Mutations in a nanobody directed at a Cellvibrionales TonB family protein

Target, a TonB family protein from Cellvibrionales: MRKLVSCFSSLLMLFSYSVYAREFCEDEVPIKSVPPAYPRIESPVGHSGYVVIEFIIDYKGEVTSPKVVVAVSEPTGRFAEPFAEAAIAALNQWSYEPRQIACESSQKFVFELTE

Starting nanobody: QVQLQESGGGSVQPGGSLTLSCAASGYTSSRRSIGWFRQAPGKENEGVAAIFPGVGFTTYADSVKGRFTISRDNAKDTVYLRMNSLKPEDTAIYYCASGVIWTDGGYSAKYWGQGTQVTVSS

Structure prediction before any mutation:
Amino acid sequence: MRKLVSCFSSLLMLFSYSVYAREFCEDEVPIKSVPPAYPRIESPVGHSGYVVIEFIIDYKGEVTSPKVVVAVSEPTGRFAEPFAEAAIAALNQWSYEPRQIACESSQKFVFELTE
Amino acid sequence: QVQLQESGGGSVQPGGSLTLSCAASGYTSSRRSIGWFRQAPGKENEGVAAIFPGVGFTTYADSVKGRFTISRDNAKDTVYLRMNSLKPEDTAIYYCASGVIWTDGGYSAKYWGQGTQVTVSS
């Protein structure tokens, strides 16, 4: 098939395979976290909602591969996307303890007006 | 490649309770996003409840909040839907699914079980 079994590919594949090895997180707590900014939304009424993001904590303790899996807003659904964007922006600033194997986790972000 | 098996369906009177189970195996796991969906006769499929990786954040359809509870037992690789205060409107085929997406734009999932019938009638 491929006669040039490239040696460099073997070394990179081993490292890449380690990065691809994954398990599920348990109760990992971030060592650095910031809340999402409430989006600046022009609306006659305030909106509330929540977003759940699935992501990977890699071996360096960094957030990777964030994926929005829940995004809802009230009283209308118009603000679900702005909330999701704010949640991703916040999550990308988070960090965790380094670990030997990457793990899959999720995080819920709640958006409420402080009133 | 089918990796989800539902059980626990049946018939019950209004006000009764049932617990559905979803056994995960193979490529899926109770630790992944797992949800319950249902389809009533003549109606479109709708999301009921879902649980997500990590500490297990959950979401529920408005129509079942306070009555239904989703939970998981990772040692048994199983997700449960406890349904209390059942109403005739809850009559449907209930499906377990993995790879759940739940937004205001719709519900979807990647892998589906075969379904289990729940009937609530007087």
């Amino acid at each position: 098939m491929r006669k040039l079994v490239s040696c460099f590919s073997s070394l990179l594949m081993l490292f890449s395979y380690s990065v691809y090895a994954r398990e599920f997180c348990e109760d990992e707590v971030p060592i650095k976290s910031v809340p999402p900014a409430y989006p600046r939304i022009e609306s006659p009424v305030g909106h509330s909602g929540y977003v759940v993001i699935e992501f990977i904590i890699d071996y360096k303790g960094e957030v990777t591969s964030p994926k929005v899996v829940v995004a809802v807003s009230e009283p209308t659904g118009r603000f679900a996307e702005p909330f999701a964007e704010a949640a991703i922006a916040a999550l990308n600033q988070w960090s965790y303890e380094p670990r030997q194997i990457a793990c899959e986790s999720s995080q819920k972000f709640v958006f409420e007006l402080t009133e | 490649q089918v990796q989800l098996q539902e059980s626990g369906g049946g018939s019950v009177q209004p006000g009764g309770s049932l617990t559905l189970s979803c056994a995960a195996s193979g490529y899926t796991s109770s630790r992944r996003s797992i949800g319950w969906f249902r389809q009533a006769p003549g109606k479109e499929n709708e999301g009921v409840a879902a649980i997500f990786p990590g500490v297990g954040f959950t979401t529920y359809a408005d129509s079942v909040k306070g009555r239904f509870t989703i939970s998981r037992d990772n040692a048994k690789d199983t997700v449960y839907l406890r349904m209390n205060s059942l109403k005739p409107e809850d009559t449907a085929i209930y499906y377990c699914a993995s790879g759940v997406i739940w937004t205001d734009g719709g519900y979807s999932a990647k892998y589906w079980g075969q379904g289990t019938q729940v009937t609530v009638s007087s």

The site lay mainly on the target's strands. It comprised a hydrophobic stretch from V68 to V72, the nearby Y50, V52, E54 and K67, and a polar stretch from E104 to K108, along with loop residues F24, C25, E28 and G77 and helical A80. Both chains are numbered sequentially, without an antibody numbering scheme. All structures and effects described here are computed predictions, untested by experiment. Each candidate was made from the best design so far, called the baseline.

The first candidate carried G99R in CDR3, and predicted affinity rose sharply. The starting nanobody could not be placed reliably on the target, and the new arginine had no consistent partner there, so the contacts did not explain the gain. This candidate became the baseline.

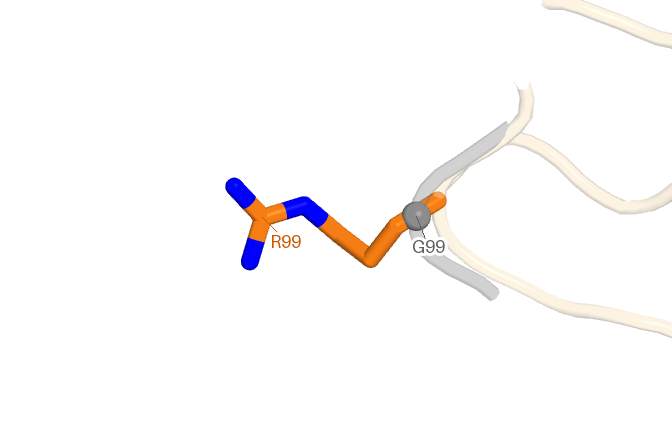
G99R, with no target residue near enough to draw; close-ups show the old side chain in gray, the new one in orange and target residues in blue. The close-ups each come from a single predicted structure, whose polar contacts are dashed; the text goes by what most predictions agree on, which may be fewer bonds.

Combining F52Y in CDR2 with T103N and D104G in CDR3 was strongly disfavored by the calculation. Y52 still lay against target V69 and V70, but the pose shifted and N103 no longer packed against target A71. G104 lost the aspartate's hydrogen bonds to the backbone of target A71 and S73, along with its contacts with V72, G77 and A80. The losses pointed to CDR3, although the mutations were not separated.

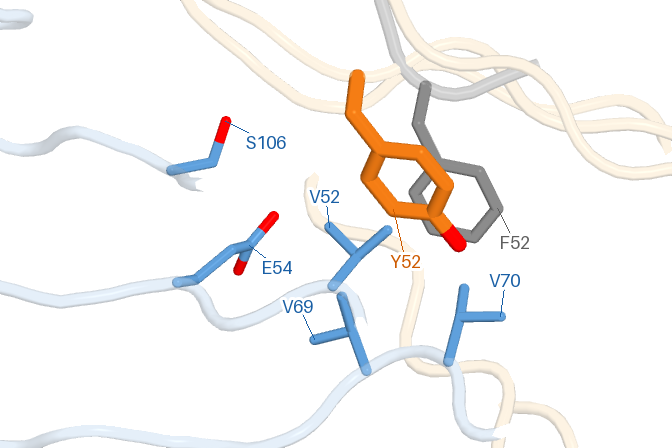
F52Y beside target V52, E54, V69, V70 and S106.

With G54A in CDR2 and W102Y and T103I in CDR3, predicted affinity rose. Y102 kept the main-chain hydrogen bonds to target V69 and A71 and added packing against V70 and V72. I103 stayed on target A71, and A54 remained peripheral. Elsewhere, binder R31 gained a salt bridge to target E28 and binder I101 reached target V69, while binder D104 left target A80. A closer fit to the hydrophobic strand may have helped, but no single mutation could be credited. All three entered the baseline.

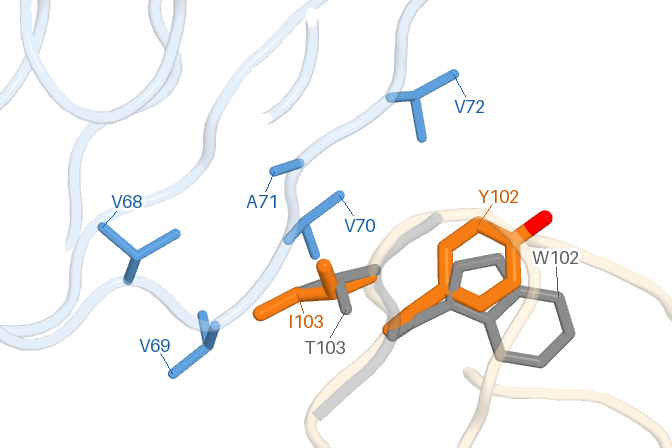
W102Y and T103I along target residues V68 to V72.

R31M in CDR1, together with F52L and R99F, lowered predicted affinity steeply. In the baseline, R31 lay against target F24, hydrogen-bonded to the C25 backbone and paired with E28. Binder F52 covered target V69 and V70, and binder R99 by now formed a salt bridge with target E104. The candidate had no reliable binding mode, so the damage could not be apportioned.

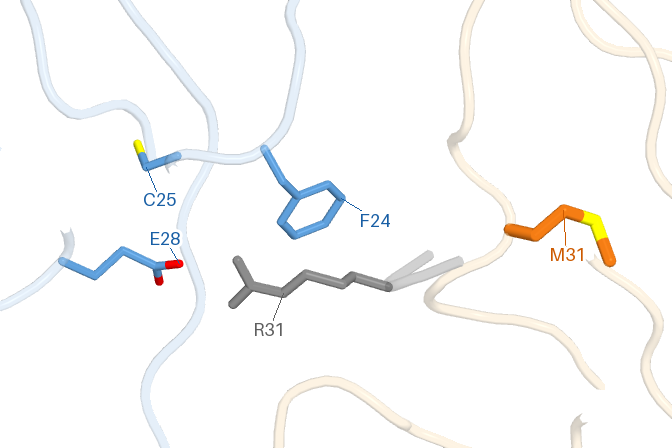
R31M overlaid on the earlier design's pose, with target F24, C25 and E28.

The single CDR1 mutation R32K was disfavored by the calculation. Lysine preserved the contact with target F24 but lost the salt bridge to target E104. Positive charge alone thus seemed insufficient, perhaps because arginine's longer reach and broad guanidinium group were needed to meet the carboxylate.

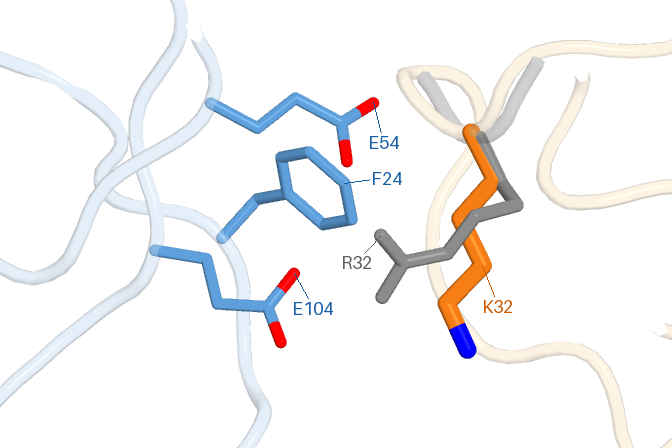
R32K near target F24, E54 and E104.

For the candidate bearing Y27V, S33L and F52W, predicted affinity fell substantially. V27 gave up a contact with target A21, L33 met target V69, and W52 spread over target V52, E54 and S106 as well as V69 and V70. In the shifted pose, binder R32 and R99 paired with target E54, but R99 also approached the like-charged target K67. Binder R31 lost target E28, and binder V55 lost target S106 and Q107. The added bulk may have displaced more useful contacts than it made.

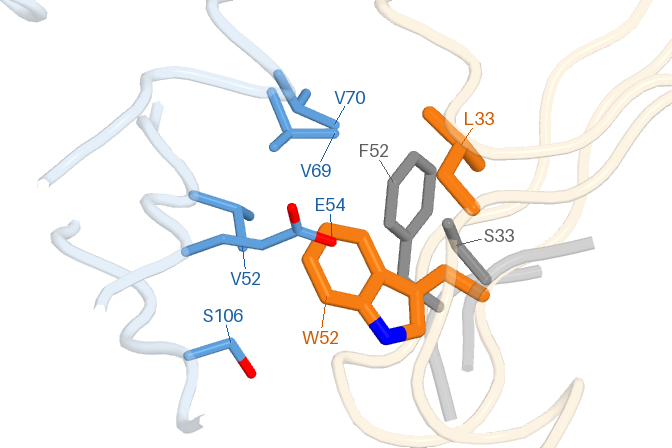
F52W and S33L with target V52, E54, V69, V70 and S106.

R31V alone produced a large fall in predicted affinity. Valine retained none of the arginine's interactions with target F24, C25 and E28, and new packing of binder R32 against target E54 did not compensate. This part of the target appeared to need a long, positive side chain able to donate hydrogen bonds.

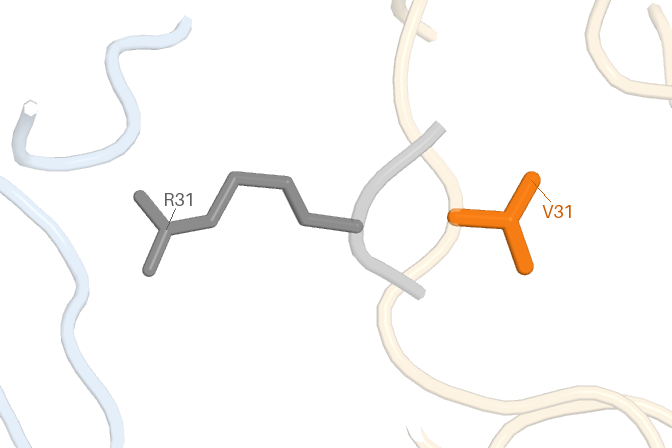
R31V with the old binder overlaid on the new pose and no target residue within drawing range.

S29N, V55T and F57S, introduced together, were heavily disfavored by the calculation. N29 lost target F24, and T55 held target S106, Q107 and K108 but released V52. S57 only grazed the surface where phenylalanine had rested on target Y50 and V70. Binder R31 and Y102 also lost target E28 and V70, respectively. Each mutation made a packing residue more polar, which plausibly weakened hydrophobic burial.

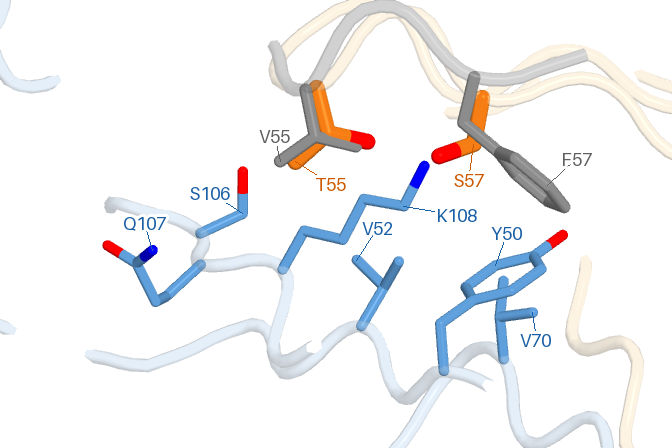
V55T and F57S among target Y50, V52, V70 and S106 to K108.

When I101L was made in CDR3, predicted affinity fell. Either isomer packed against target V69, and the candidate even gained contacts from binder I103 to target V69 and V70 and from binder D104 to target A80. However, the salt bridge between binder R31 and target E28 disappeared. The change in branching may have nudged the nanobody at the expense of CDR1.

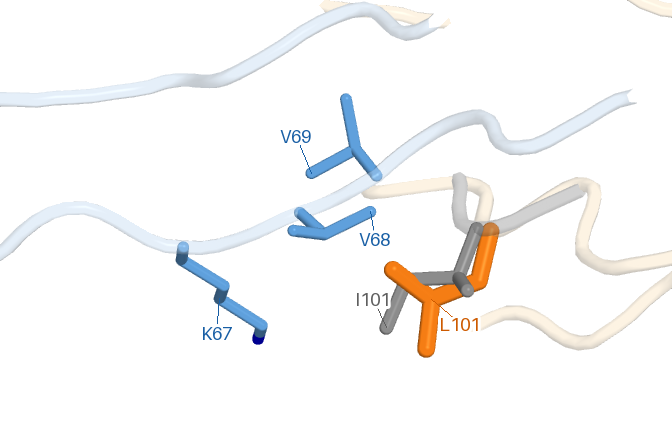
I101L next to target K67, V68 and V69.

The CDR1 mutation S33Y sharply reduced predicted affinity. Serine had only brushed target E54, whereas tyrosine hydrogen-bonded to it and packed against both E54 and V69. Binder R32 and R99 also paired with target E54, and binder T28 met target F24, but binder R31 lost its hold on target F24, C25 and E28. As in the candidate containing S33L, a larger residue here seemed to gain local contacts at a greater cost elsewhere.

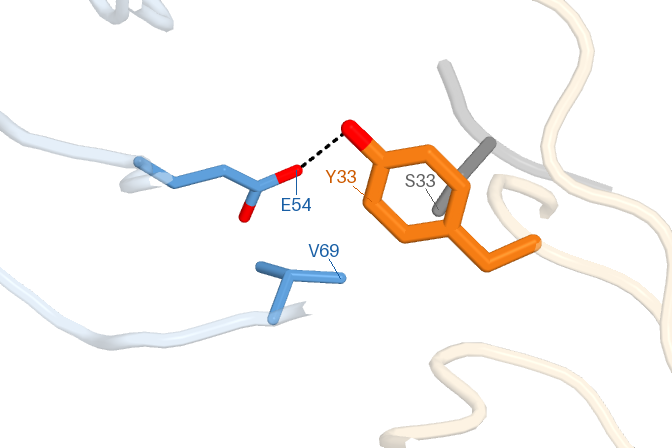
S33Y with target E54 and V69.

Y102G was strongly disfavored by the calculation. Glycine kept the main-chain hydrogen bond to target V69 but lost that to A71, together with the packing on V70 and V72. Binder I103 and R31 also lost target A71 and E28, respectively. The tyrosine probably both covered the valines and steadied the CDR3 backbone against the target strand.

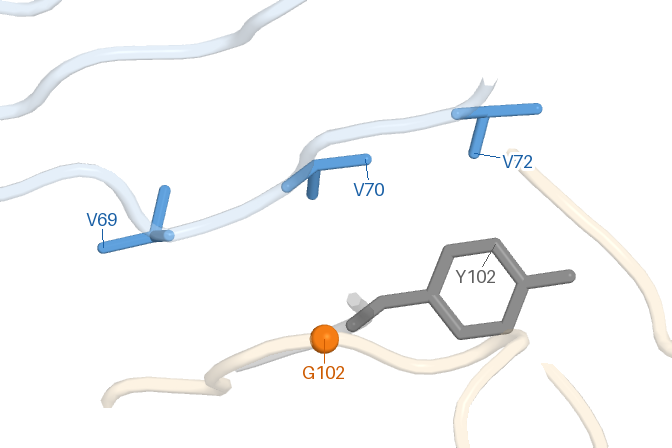
Y102G beside target V69, V70 and V72.

A candidate combining F52D, F57I and Y102H showed a steep drop in predicted affinity and yielded no dependable model of the complex. All three original aromatic residues had touched target V70. Placing a carboxylate and a more polar ring on that nonpolar surface was a likely, though unisolated, cause.

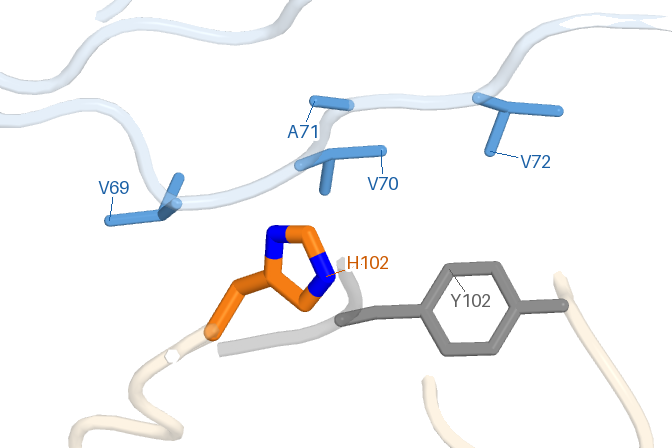
Y102H superimposed on the earlier design's pose, with target V69 to V72.

With F52M, R99K and D104L, predicted affinity fell far below the baseline. The original residues had supplied, in order, packing on target V69 and V70, a salt bridge to target E104 and a main-chain hydrogen bond to target A71. The candidate's placement was too uncertain to show which of these had failed.

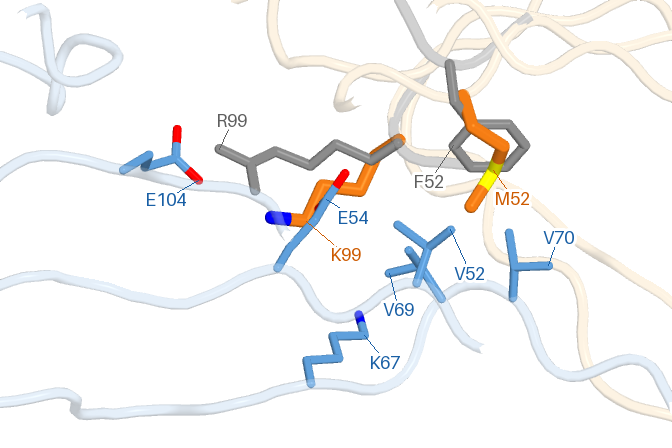
R99K and F52M laid over the earlier design's pose, with target V52, E54, K67, V69, V70 and E104.

The set R32F, F52V and D104S was also disfavored by a wide margin in the calculation, and no trustworthy pose emerged. Phenylalanine could not replace the salt bridge from binder R32 to target E104, and valine offered less surface for target V69 and V70. Either change might have contributed, as might the serine.

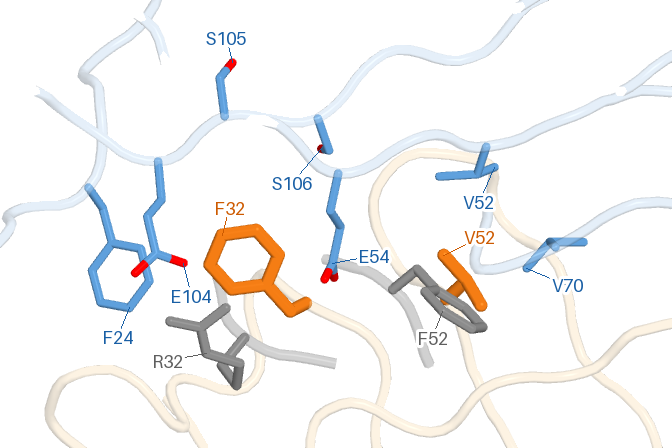
R32F and F52V amid target F24, V52, E54, V70 and E104 to S106.

R31Y, R32Y and I103F together caused a large loss of predicted affinity. Both tyrosines packed against target F24, with Y31 hydrogen-bonding to target S106 and Y32 to target E104. F103 extended from target A71 to V68, A80, E81 and A84. Yet the neutral rings could not form the arginines' salt bridges, binder V55 lost target S106 and Q107, and binder Y102 lost target V70. Wider aromatic contact apparently did not repay those losses.

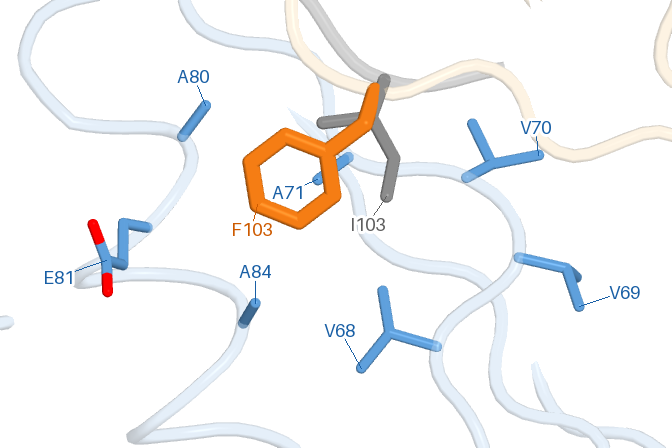
I103F with target V68 to A71, A80, E81 and A84.

The CDR2 mutation F57L was favored by the calculation. Leucine packed against target Y50 and V70 just as phenylalanine had, while binder F52 lost its contact with target V69. The contacts did not account for the gain, although they suggested that position 57 needed no aromatic ring. F57L was carried into the baseline.

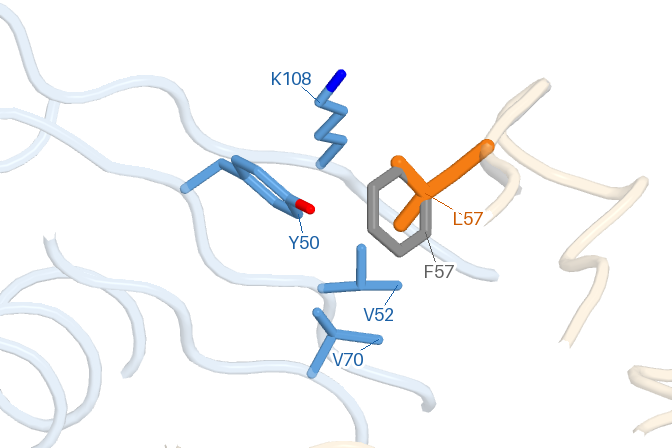
F57L near target Y50, V52, V70 and K108.

On this background, V55D lowered predicted affinity. Valine had rested against target V52, S106, Q107 and K108, whereas aspartate scarcely reached K108 and formed no salt bridge with it. Binder T28 replaced S29 on target F24, and binder R31 and R99 lost their bridges to target E28 and E104. Despite its polar surroundings, position 55 seemed better served by nonpolar packing.

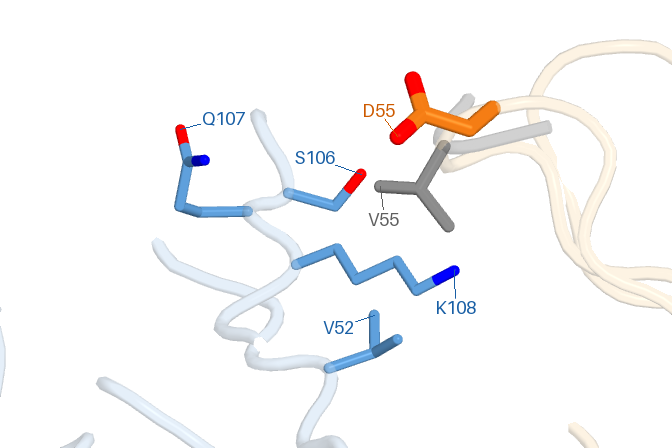
V55D facing target V52, S106, Q107 and K108.

T59I in CDR2 left predicted affinity essentially unchanged. Threonine had lightly touched target Y50, and isoleucine packed against target V70, while binder R99 lost its salt bridge to target E104. These changes may have cancelled, or each may have mattered little. The baseline kept T59.

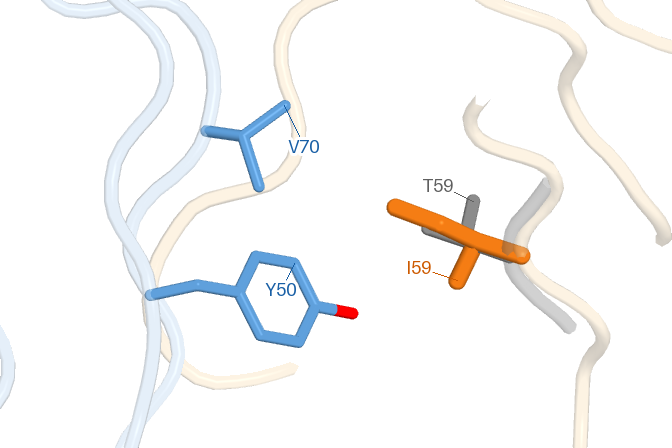
T59I beside target Y50 and V70.

With F52L alone, predicted affinity fell sharply. Leucine failed to maintain the ring's contact with target V70. Binder R32 and R99 paired with target E54, binder R31 lost target E28, and binder V55 exchanged target S106 and Q107 for Y50. Phenylalanine thus appeared to help seat the whole interface, consistent with the poor results of every combination that replaced it.

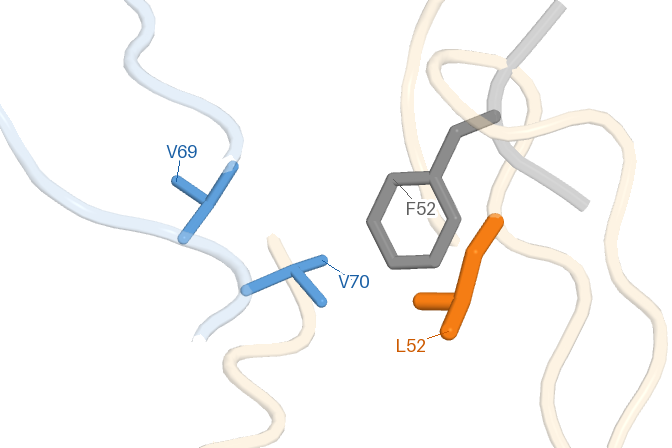
F52L with target V69 and V70.

The best design overall carried G54A, F57L, R99 from the G99R mutation, W102Y and T103I. Its predicted affinity was far above that of the starting nanobody, and its interface was modelled with confidence.

Final nanobody: QVQLQESGGGSVQPGGSLTLSCAASGYTSSRRSIGWFRQAPGKENEGVAAIFPAVGLTTYADSVKGRFTISRDNAKDTVYLRMNSLKPEDTAIYYCASRVIYIDGGYSAKYWGQGTQVTVSS

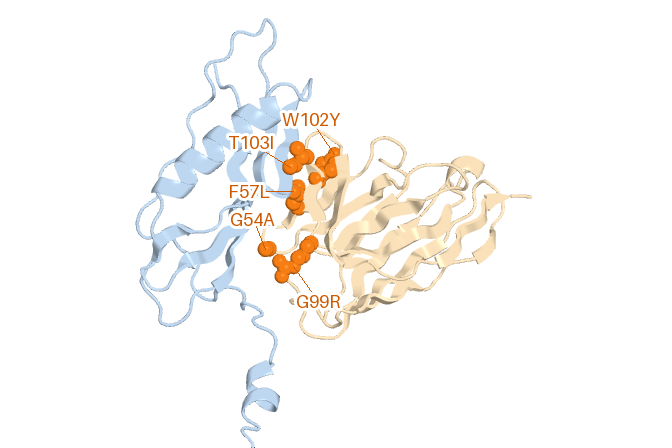
The whole final complex, with the target in pale blue, the binder in pale orange and side chains that differ from the start as orange spheres.

Taken together, the predictions favored a binder that paired its CDR3 backbone with the target's hydrophobic strand and held the acidic residues with arginines. Binder Y102 and D104 supplied the main-chain hydrogen bonds in the region of target V69 and A71, supported by the tyrosine ring and by isoleucines at 101 and 103. In CDR2, the preferred residues were phenylalanine at 52 against target V70, leucine at 57 against target Y50 and V70, and nonpolar valine at 55 against target V52 and S106 to K108. In CDR1, arginines at 31 and 32 packed on target F24 and reached E28 and E104, respectively. Arginine at binder position 99 was strongly favored over glycine, although its bridge to target E104 came and went.

The calculations disfavored shortening or neutralizing the CDR1 arginines, enlarging binder S33, replacing F52, putting an acid at 55 or leucine at 101, and removing the side chain at 102. New contacts were not in themselves a sign of improvement: those to target E54 repeatedly accompanied loss of the bridge from binder R31 to target E28, and with it lower predicted affinity.